Engineer: Our nanobody covers a patch of helices, strand residues and loops, rich in arginine and lysine, on an HTH hxlR-type domain-containing protein from Actinomycetes.

The target sequence is: MTRSRAHDPNVCGVTAAIAVIDGKWKTGVLWLLESGPQRPGELRRKLPGLSEKVLTQALREMVEDGLVHREVHDVLPLKTVYSLTDFGRELSELLGPLSDWGHRRLERLAAS

The starting binder is: EVQLVESGGGVVQPGGSLRLSCAASGFDVEYSDLYWYRQAAGIERELIASIDTFAITLYVDSVKGRFTISRDNSENTMYLQMNSLRAEDTGLYYCAKYDMDGEGDDENPRDNRYWGQGTLVTVSS

In silico complex, binder last:
Amino acid sequence: MTRSRAHDPNVCGVTAAIAVIDGKWKTGVLWLLESGPQRPGELRRKLPGLSEKVLTQALREMVEDGLVHREVHDVLPLKTVYSLTDFGRELSELLGPLSDWGHRRLERLAAS
Amino acid sequence: EVQLVESGGGVVQPGGSLRLSCAASGFDVEYSDLYWYRQAAGIERELIASIDTFAITLYVDSVKGRFTISRDNSENTMYLQMNSLRAEDTGLYYCAKYDMDGEGDDENPRDNRYWGQGTLVTVSS
């Protein structure tokens, strides 16, 4: 019998996946980027209440986590566009069934 | 209200150095794409340097190795260190901020910028 470590959050796959979407805005950004590359202003307008600072921090973290790609021109001038990586798209697709479960939970709460 | 105020321009001899400052208010320089442009007499503004929110810097070939863009997040200020200045570097220097809420097509990046008023650099003997 191989003695496994207790559920260490850093080695548990489910916990690791949840960690990269932790926060109010990252799941929304993933959903919006499913339709294709978007500029930061487009994302901000589609997520009411999201400040430039908070969006920039979320995008920076999502790029560092390998979920989002920031398009940079080979030469000036810069046009900033964000898109899903292949890895980010895989995660986004897995969120669909989770979202369905979550909607059913919201229905249960509203019926109480 | 976003404001950008350039300073540090002046008259300098060829081979000299100047450091330009861009004091920002109404936003944090750390969380914005920022630019330096210059405009010589009779010419459209040209983008010469940028620093993005990932601290990646880009330069046009004519200033590479001579100019350095940087920012100080604690002072909310961007800088352009200009060394080995040449006569062709003479012009008005503008700092600019990416306008995340801009409505224009950003295939022309000038339409999606907040601008300072410029500081004059004159390189002459």
């Amino acid at each position: 019998m191989t003695r496994s470590r207790a559920h260490d959050p850093n080695v548990c796959g489910v916990t690791a996946a949840i960690a990269v979407i932790d926060g109010k805005w990252k799941t929304g950004v993933l959903w919006l980027l499913e339709s294709g590359p978007q500029r930061p202003g487009e994302l901000r307008r589609k997520l009411p209440g999201l400040s430039e600072k908070v969006l920039t921090q979320a995008l920076r973290e999502m790029v560092e986590d390998g979920l989002v790609h920031r398009e940079v021109h080979d030469v000036l001038p810069l046009k900033t566009v964000y898109s899903l990586t292949d890895f980010g798209r895989e995660l986004s697709e897995l969120l669909g069934p989770l979202s369905d479960w979550g909607h059913r939970r919201l229905e249960r709460l509203a019926a109480s | 209200e976003v404001q950008l105020v350039e300073s540090g321009g002046g008259v300098v001899q060829p081979g000299g150095s100047l450091r330009l400052s861009c004091a920002a208010s109404g936003f944090d320089v750390e969380y914005s794409d920022l630019y330096w442009y210059r405009q010589a007499a009779g010419i459209e503004r040209e983008l010469i340097a940028s620093i993005d929110t990932f601290a990646i810097t880009l330069y046009v070939d004519s200033v590479k190795g001579r100019f350095t863009i940087s920012r100080d997040n604690s002072e909310n200020t961007m800088y352009l260190q200009m060394n080995s200045l040449r006569a062709e570097d003479t012009g008005l220097y503008y700092c600019a901020k990416y306008d995340m809420d801009g409505e224009g097509d950003d295939e022309n990046p000038r339409d999606n910028r907040y601008w300072g008023q410029g500081t004059l650099v004159t390189v002459s003997s």

Analyst: The structures and binding outcomes are all computed, so experiments might disagree. Numbering runs sequentially along each chain, with no antibody scheme. Each step mutates the parent sequence, meaning the best binder so far.

Engineer: In CDR1, Tyr31 lies against target Lys53, Thr56, Gln57 and Arg60. In CDR2, Thr53 meets target Thr56 and Arg60. Tell me if p.Tyr31Leu with p.Thr53Glu compromises binding.

Analyst: Yes, predicted binding is compromised. Glu53 gains a salt bridge to target Arg70 and a hydrogen bond to Tyr82, but Leu31 keeps only target Thr56. Losing the ring's broad contact may outweigh those gains.

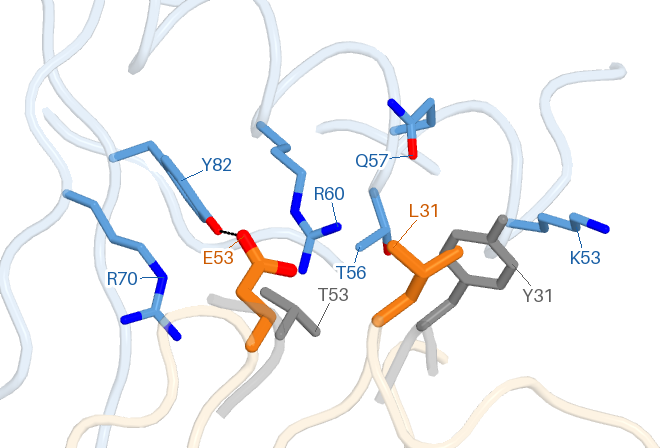
Mutations p.Tyr31Leu and p.Thr53Glu, old side chains gray and new orange, with target residues including Thr56, Arg70 and Tyr82 in blue. The close-ups each come from a single predicted structure, whose polar contacts are dashed; the text counts only contacts that most of the models share.

Engineer: Binder Asp52 forms a salt bridge with target Arg70, while Asn112 in CDR3 has no lasting contact. How would you describe the impact of p.Asp52Trp with p.Asn112Tyr?

Analyst: Negative, the predictions suggest. Trp52 reaches target Val72 and Tyr112 meets target Pro77, but these nonpolar contacts probably don't repay the lost salt bridge.

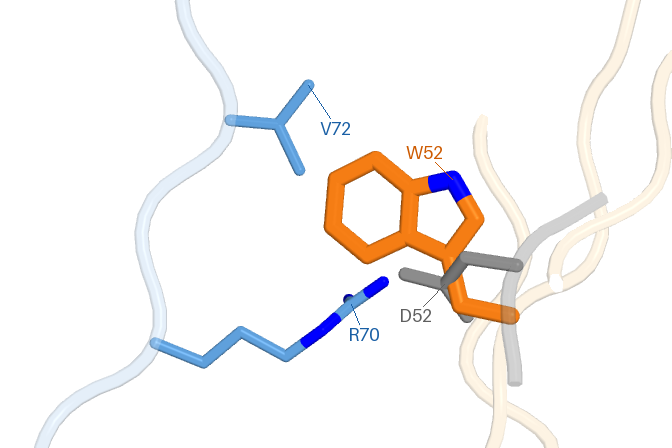
Mutation p.Asp52Trp with target Arg70 and Val72.

Engineer: Binder Leu58 rests against target Leu76 and Leu78. Choose one label for p.Leu58Ile: beneficial, detrimental, or neutral.

Analyst: Neutral, as modelled. Ile58 retains only target Leu78, though a similar hydrophobic side chain apparently suffices. The parent sequence stays.

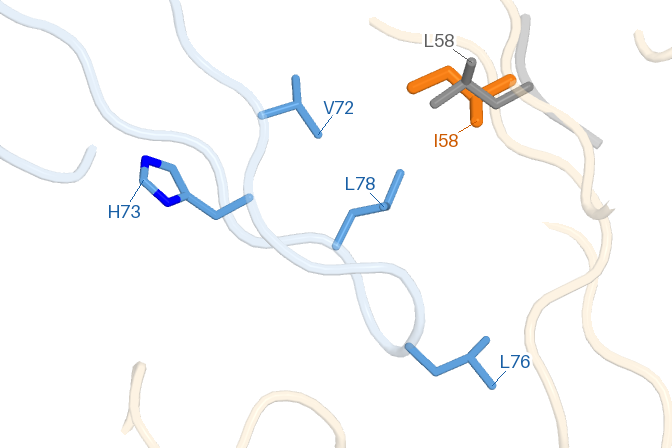
Mutation p.Leu58Ile with target Val72, His73, Leu76 and Leu78.

Engineer: Binder Glu30 holds target Arg60 through a salt bridge and a backbone hydrogen bond; binder Gly104 has no stable partner. What's the binding outcome of p.Glu30His with p.Gly104Pro?

Analyst: No meaningful shift is predicted, so neither is kept. His30 preserves the backbone bond and Pro104 finds no partner, suggesting that this salt bridge is dispensable.

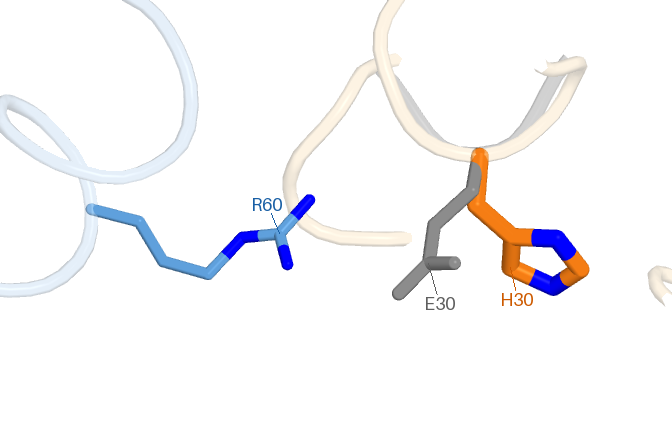
Mutation p.Glu30His with target Arg60.

Engineer: Binder Thr53 touches target Thr56 and makes a backbone hydrogen bond with Arg60. Does p.Thr53Ser, with p.Gly104Tyr at that unengaged glycine, compromise recognition of the target?

Analyst: No, predicted recognition improves, and both enter the parent sequence. Ser53 keeps the backbone bond while releasing target Thr56, and Tyr104 lies against target Arg39. Aromatic rings often suit arginine's flat end, but neither mutation can be credited alone.

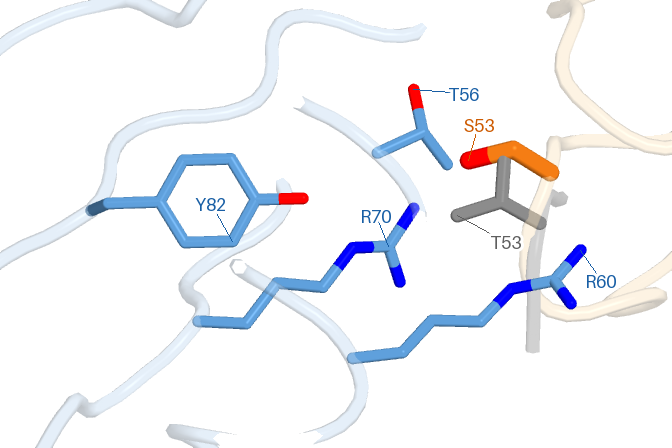
Mutation p.Thr53Ser with target Thr56, Arg60, Arg70 and Tyr82.

Engineer: Binder Thr57 makes no persistent contact, and Tyr98 hydrogen-bonds to target Arg39. Tell me if p.Thr57Lys with p.Tyr98Asp compromises binding.

Analyst: No, modelled binding is intact, and the parent sequence stands. Lys57 stays unengaged and Asp98 grazes target Glu52. A new backbone hydrogen bond between binder Asp101 and target Arg45 may offset the lost bond.

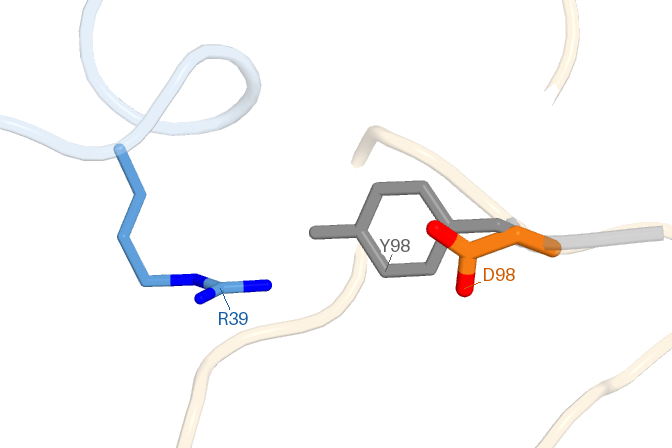
Mutation p.Tyr98Asp with target Arg39.

Engineer: In this parent sequence, Leu58 still contacts target Leu76 and Leu78. Is p.Leu58Ile beneficial, detrimental, or neutral here?

Analyst: Neutral by prediction, and not adopted. Ile58 touches both leucines, as one might expect of a conservative swap.

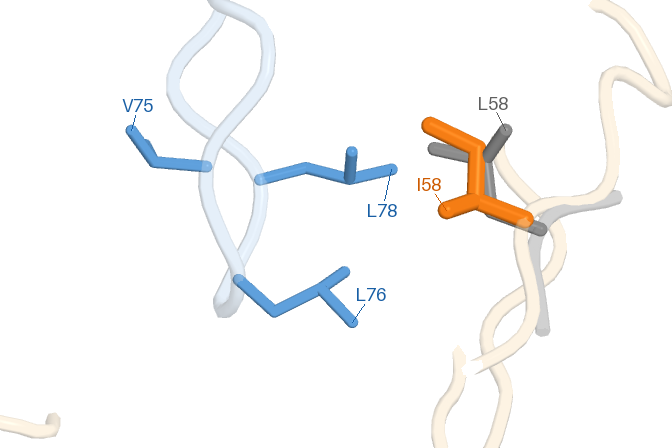
Mutation p.Leu58Ile with target Val75, Leu76 and Leu78.

Engineer: Phe54 in CDR2 sits against target Arg60 and Arg70. What's the binding outcome of p.Phe54Ile?

Analyst: A predicted reduction. Ile54 keeps target Arg70 but loses Arg60. A branched side chain probably fits these arginines less well than a flat ring.

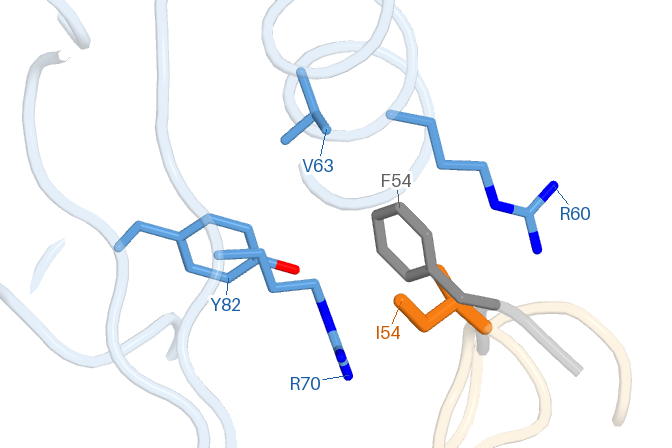
Mutation p.Phe54Ile with target Arg60, Val63, Arg70 and Tyr82.

Engineer: Binder Tyr31 hydrogen-bonds to Gln57 on the target helix it covers, and binder Asp52 pairs with target Arg70 while touching Leu78. Does p.Tyr31Phe with p.Asp52Met compromise recognition?

Analyst: Yes, predicted recognition is severely compromised. Phe31 still covers the helix and Met52 still meets target Leu78, but the hydrogen bond and salt bridge vanish. That points to the polar groups, without showing which matters more.

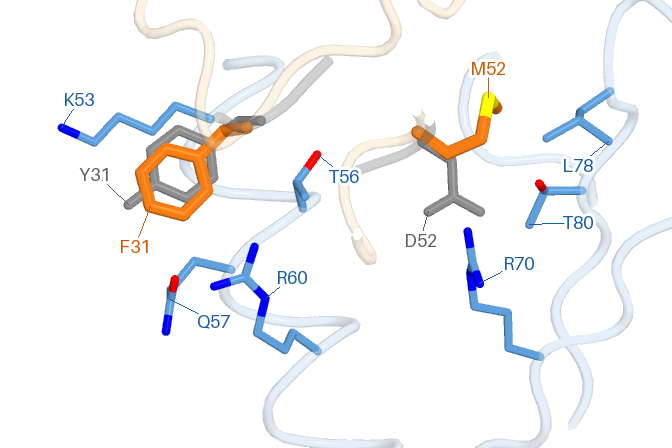
Mutations p.Tyr31Phe and p.Asp52Met with target residues including Gln57, Arg70 and Leu78.

Engineer: Binder Glu30 pairs with target Arg60, and binder Asp33 just brushes target Thr80. Tell me if p.Glu30Arg with p.Asp33Trp compromises binding.

Analyst: Yes, computed binding falls sharply. Trp33 contacts target Val72, Leu78 and Thr80, but Arg30 loses both the salt bridge and the backbone bond. Charge repulsion from target Arg60 could be responsible, as could the tryptophan's bulk.

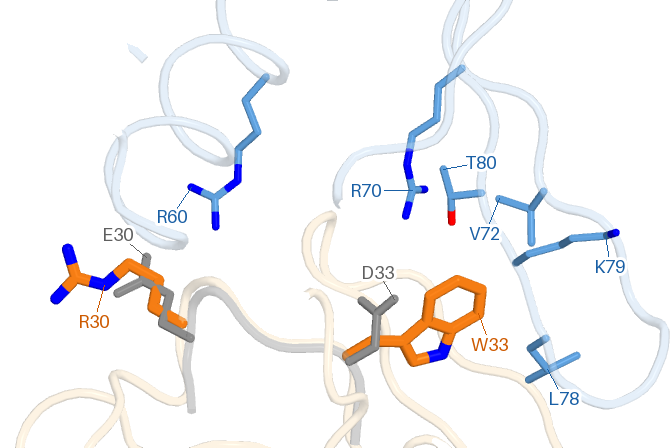
Mutations p.Asp33Trp and p.Glu30Arg with target residues including Arg60, Val72, Leu78 and Thr80.

Engineer: Binder Asp52 contacts target Arg70 and Leu78; binder Phe54 contacts target Arg60 and Arg70. How would you describe the impact of p.Asp52Glu with p.Phe54Glu?

Analyst: Negative, according to the model. The binder's Glu52 preserves the aspartate's contacts, and Glu54 meets both arginines, adding a salt bridge to target Arg60. The contacts don't explain the decline; perhaps charge cannot replace the ring.

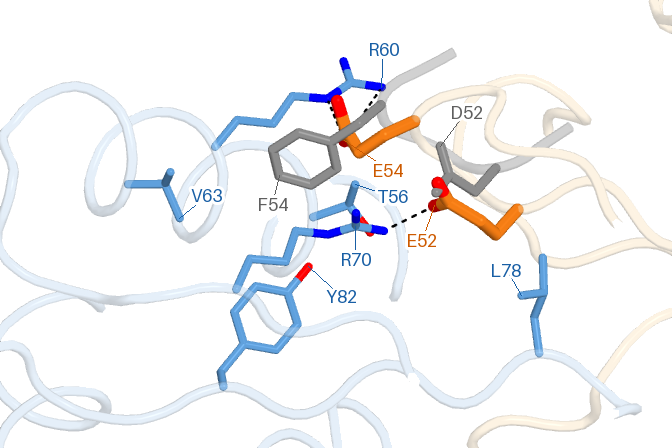
Mutations p.Phe54Glu and p.Asp52Glu with target residues including Arg60, Arg70 and Leu78.

Engineer: Binder Glu30 bonds to target Arg60, and binder Tyr31 spans the target helix from Lys53 to Arg60. Choose one label for p.Glu30Gln with p.Tyr31Gln: beneficial, detrimental, or neutral.

Analyst: Detrimental, by a large predicted margin. Gln30 hardly reaches target Arg60, and Gln31 retains only target Thr56. Flexible amides seem unable to hold CDR1 against this helix, though their separate effects are unknown.

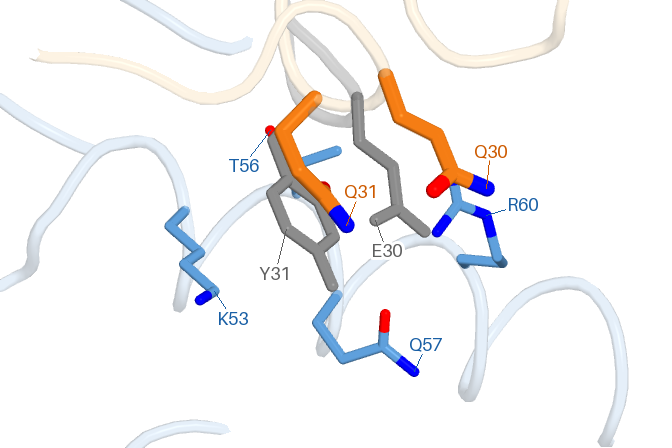
Mutations p.Tyr31Gln and p.Glu30Gln with target Lys53, Thr56, Gln57 and Arg60.

Engineer: Back to binder Phe54, against target Arg60 and Arg70. What's the binding outcome of p.Phe54Leu?

Analyst: A reduction, as computed. Leu54 still touches both, so the contacts alone don't account for it. Alongside the isoleucine result, it suggests the arginines prefer an aromatic face, possibly through cation–pi attraction.

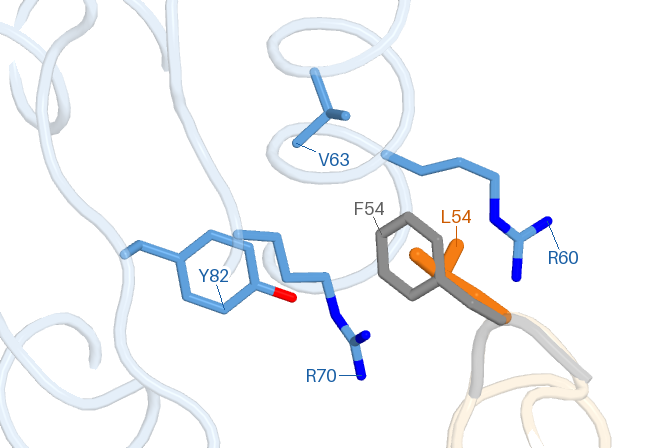
Mutation p.Phe54Leu with target Arg60, Val63, Arg70 and Tyr82.

Engineer: Binder Tyr104 leans on target Arg39. Does p.Tyr104Asp compromise recognition?

Analyst: No, predicted recognition is essentially unaffected, and tyrosine stays. Asp104 only skims target Arg45, so the ring's contact appears dispensable in this parent sequence.

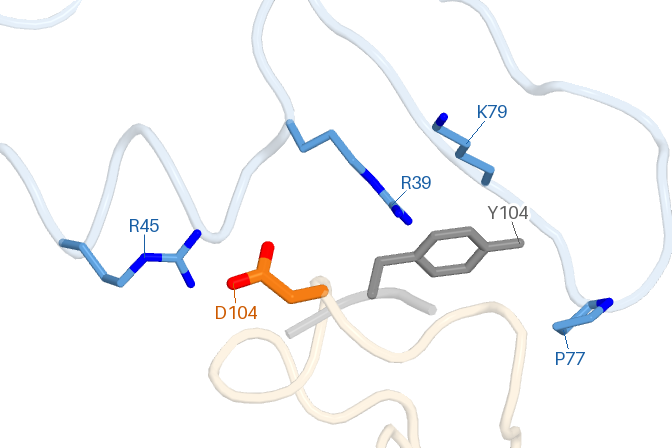
Mutation p.Tyr104Asp with target Arg39, Arg45, Pro77 and Lys79.

Engineer: Binder Phe54 meets target Arg60 and Arg70, and binder Ile56 lightly brushes the latter. Tell me if p.Phe54Ala with p.Ile56Phe compromises binding.

Analyst: Yes, binding is expected to weaken. Ala54 scarcely reaches target Arg70, and Phe56 only grazes target Arg70 and Val72. A nearby ring apparently cannot stand in for the one removed.

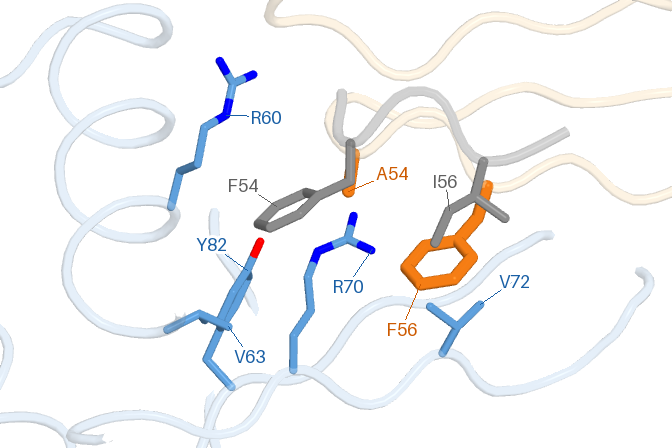
Mutations p.Phe54Ala and p.Ile56Phe with target residues including Arg60, Arg70 and Val72.

Engineer: In CDR2, Ser50 makes glancing contact with target Leu76 and Leu78, while binder Leu58 rests on both. How would you describe the impact of p.Ser50Leu with p.Leu58Ile?

Analyst: Positive, by prediction, and both join the parent sequence. Leu50 brushes target Val75 and Leu78, and Ile58 settles against Val75. Binder Phe54 gains target Tyr82, and binder Glu103 hydrogen-bonds to the backbone of target Gly41. Since p.Leu58Ile alone is neutral, Leu50 probably matters, perhaps working with Ile58 to reseat this hydrophobic target loop.

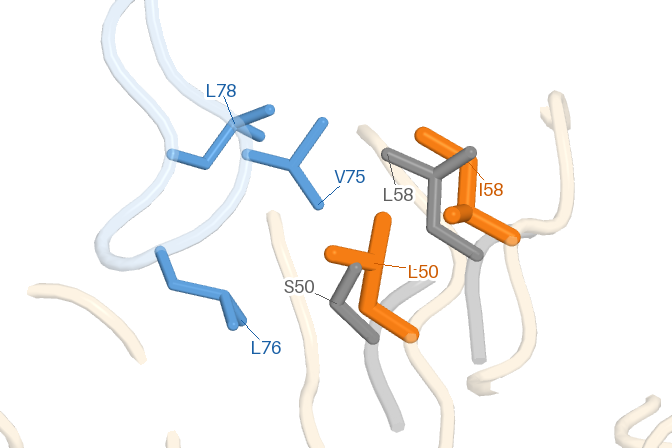
Mutations p.Leu58Ile and p.Ser50Leu with target Val75, Leu76 and Leu78.

Engineer: Arg113 in CDR3 has no consistent target partner. Choose one label for p.Arg113Leu: beneficial, detrimental, or neutral.

Analyst: Beneficial in the model, so it is carried forward. Leu113 meets target Pro77, whose nonpolar ring plausibly suits leucine. Removing a positive charge near a basic surface may also help, though contacts shift elsewhere too.

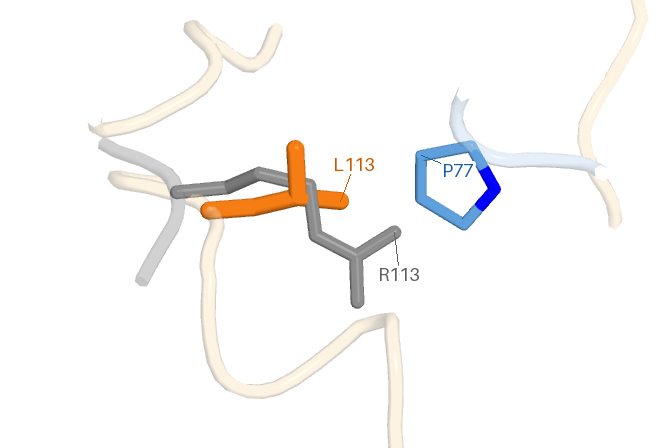
Mutation p.Arg113Leu with target Pro77.

Engineer: Binder Tyr104 now touches target Arg39, Pro77, Leu78 and Lys79, hydrogen-bonding to the proline's backbone. Binder Leu113 touches that proline too. What's the binding outcome of p.Tyr104Asn with p.Leu113Tyr?

Analyst: A predicted reduction. Tyr113 keeps target Pro77, but Asn104 holds nothing steadily. Tyr104 may matter more now that it is more engaged, although this step doesn't isolate it.

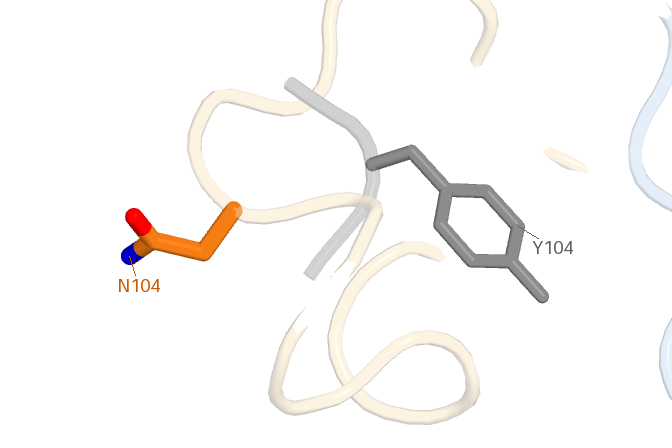
Mutation p.Tyr104Asn, with the old binder laid onto the new pose and no target residue near enough to draw.

Engineer: Which design is best overall?

Analyst: The one carrying p.Ser50Leu, p.Thr53Ser, p.Leu58Ile, p.Gly104Tyr and p.Arg113Leu. Its predicted binding is far better than the starting binder's, and its interface is modelled with confidence.

Its sequence is: EVQLVESGGGVVQPGGSLRLSCAASGFDVEYSDLYWYRQAAGIERELIALIDSFAITIYVDSVKGRFTISRDNSENTMYLQMNSLRAEDTGLYYCAKYDMDGEYDDENPRDNLYWGQGTLVTVSS

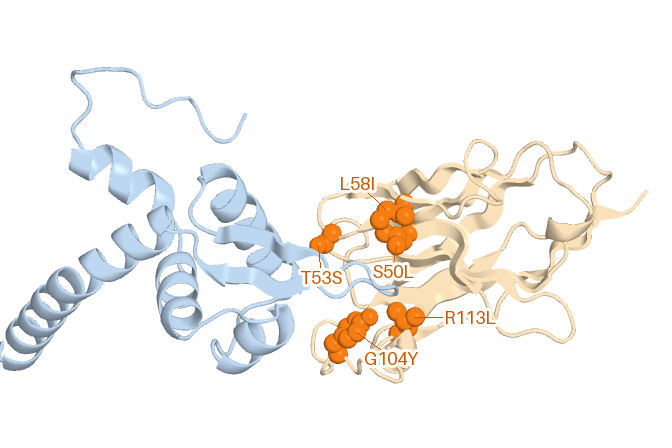
The whole final complex, target pale blue and binder pale orange, with side chains that differ from the start as orange spheres.

Engineer: What does this target want from a binder?

Analyst: The predictions favor an aromatic ring at binder position 54, against target Arg60 and Arg70, where even isoleucine or leucine falls short. They also favor Tyr31 along the target helix, Asp52 paired with target Arg70, and a backbone hydrogen bond from position 30 to target Arg60, although that evidence comes from paired mutations.

Around the target loop from Val75 to Lys79, they favor nonpolar and aromatic side chains: binder Leu113, Leu50 alongside Ile58, and probably Tyr104, which arrives together with the small Ser53. Binder Lys97 and Asp101 keep salt bridges to target Glu52 and Arg44 respectively, but no step tests them.

They argue against losing the ring at position 54, shrinking Tyr31, making position 52 hydrophobic, or combining arginine at 30 with tryptophan at 33. New contacts nearby do not make up for disturbing those positions in any of these predictions.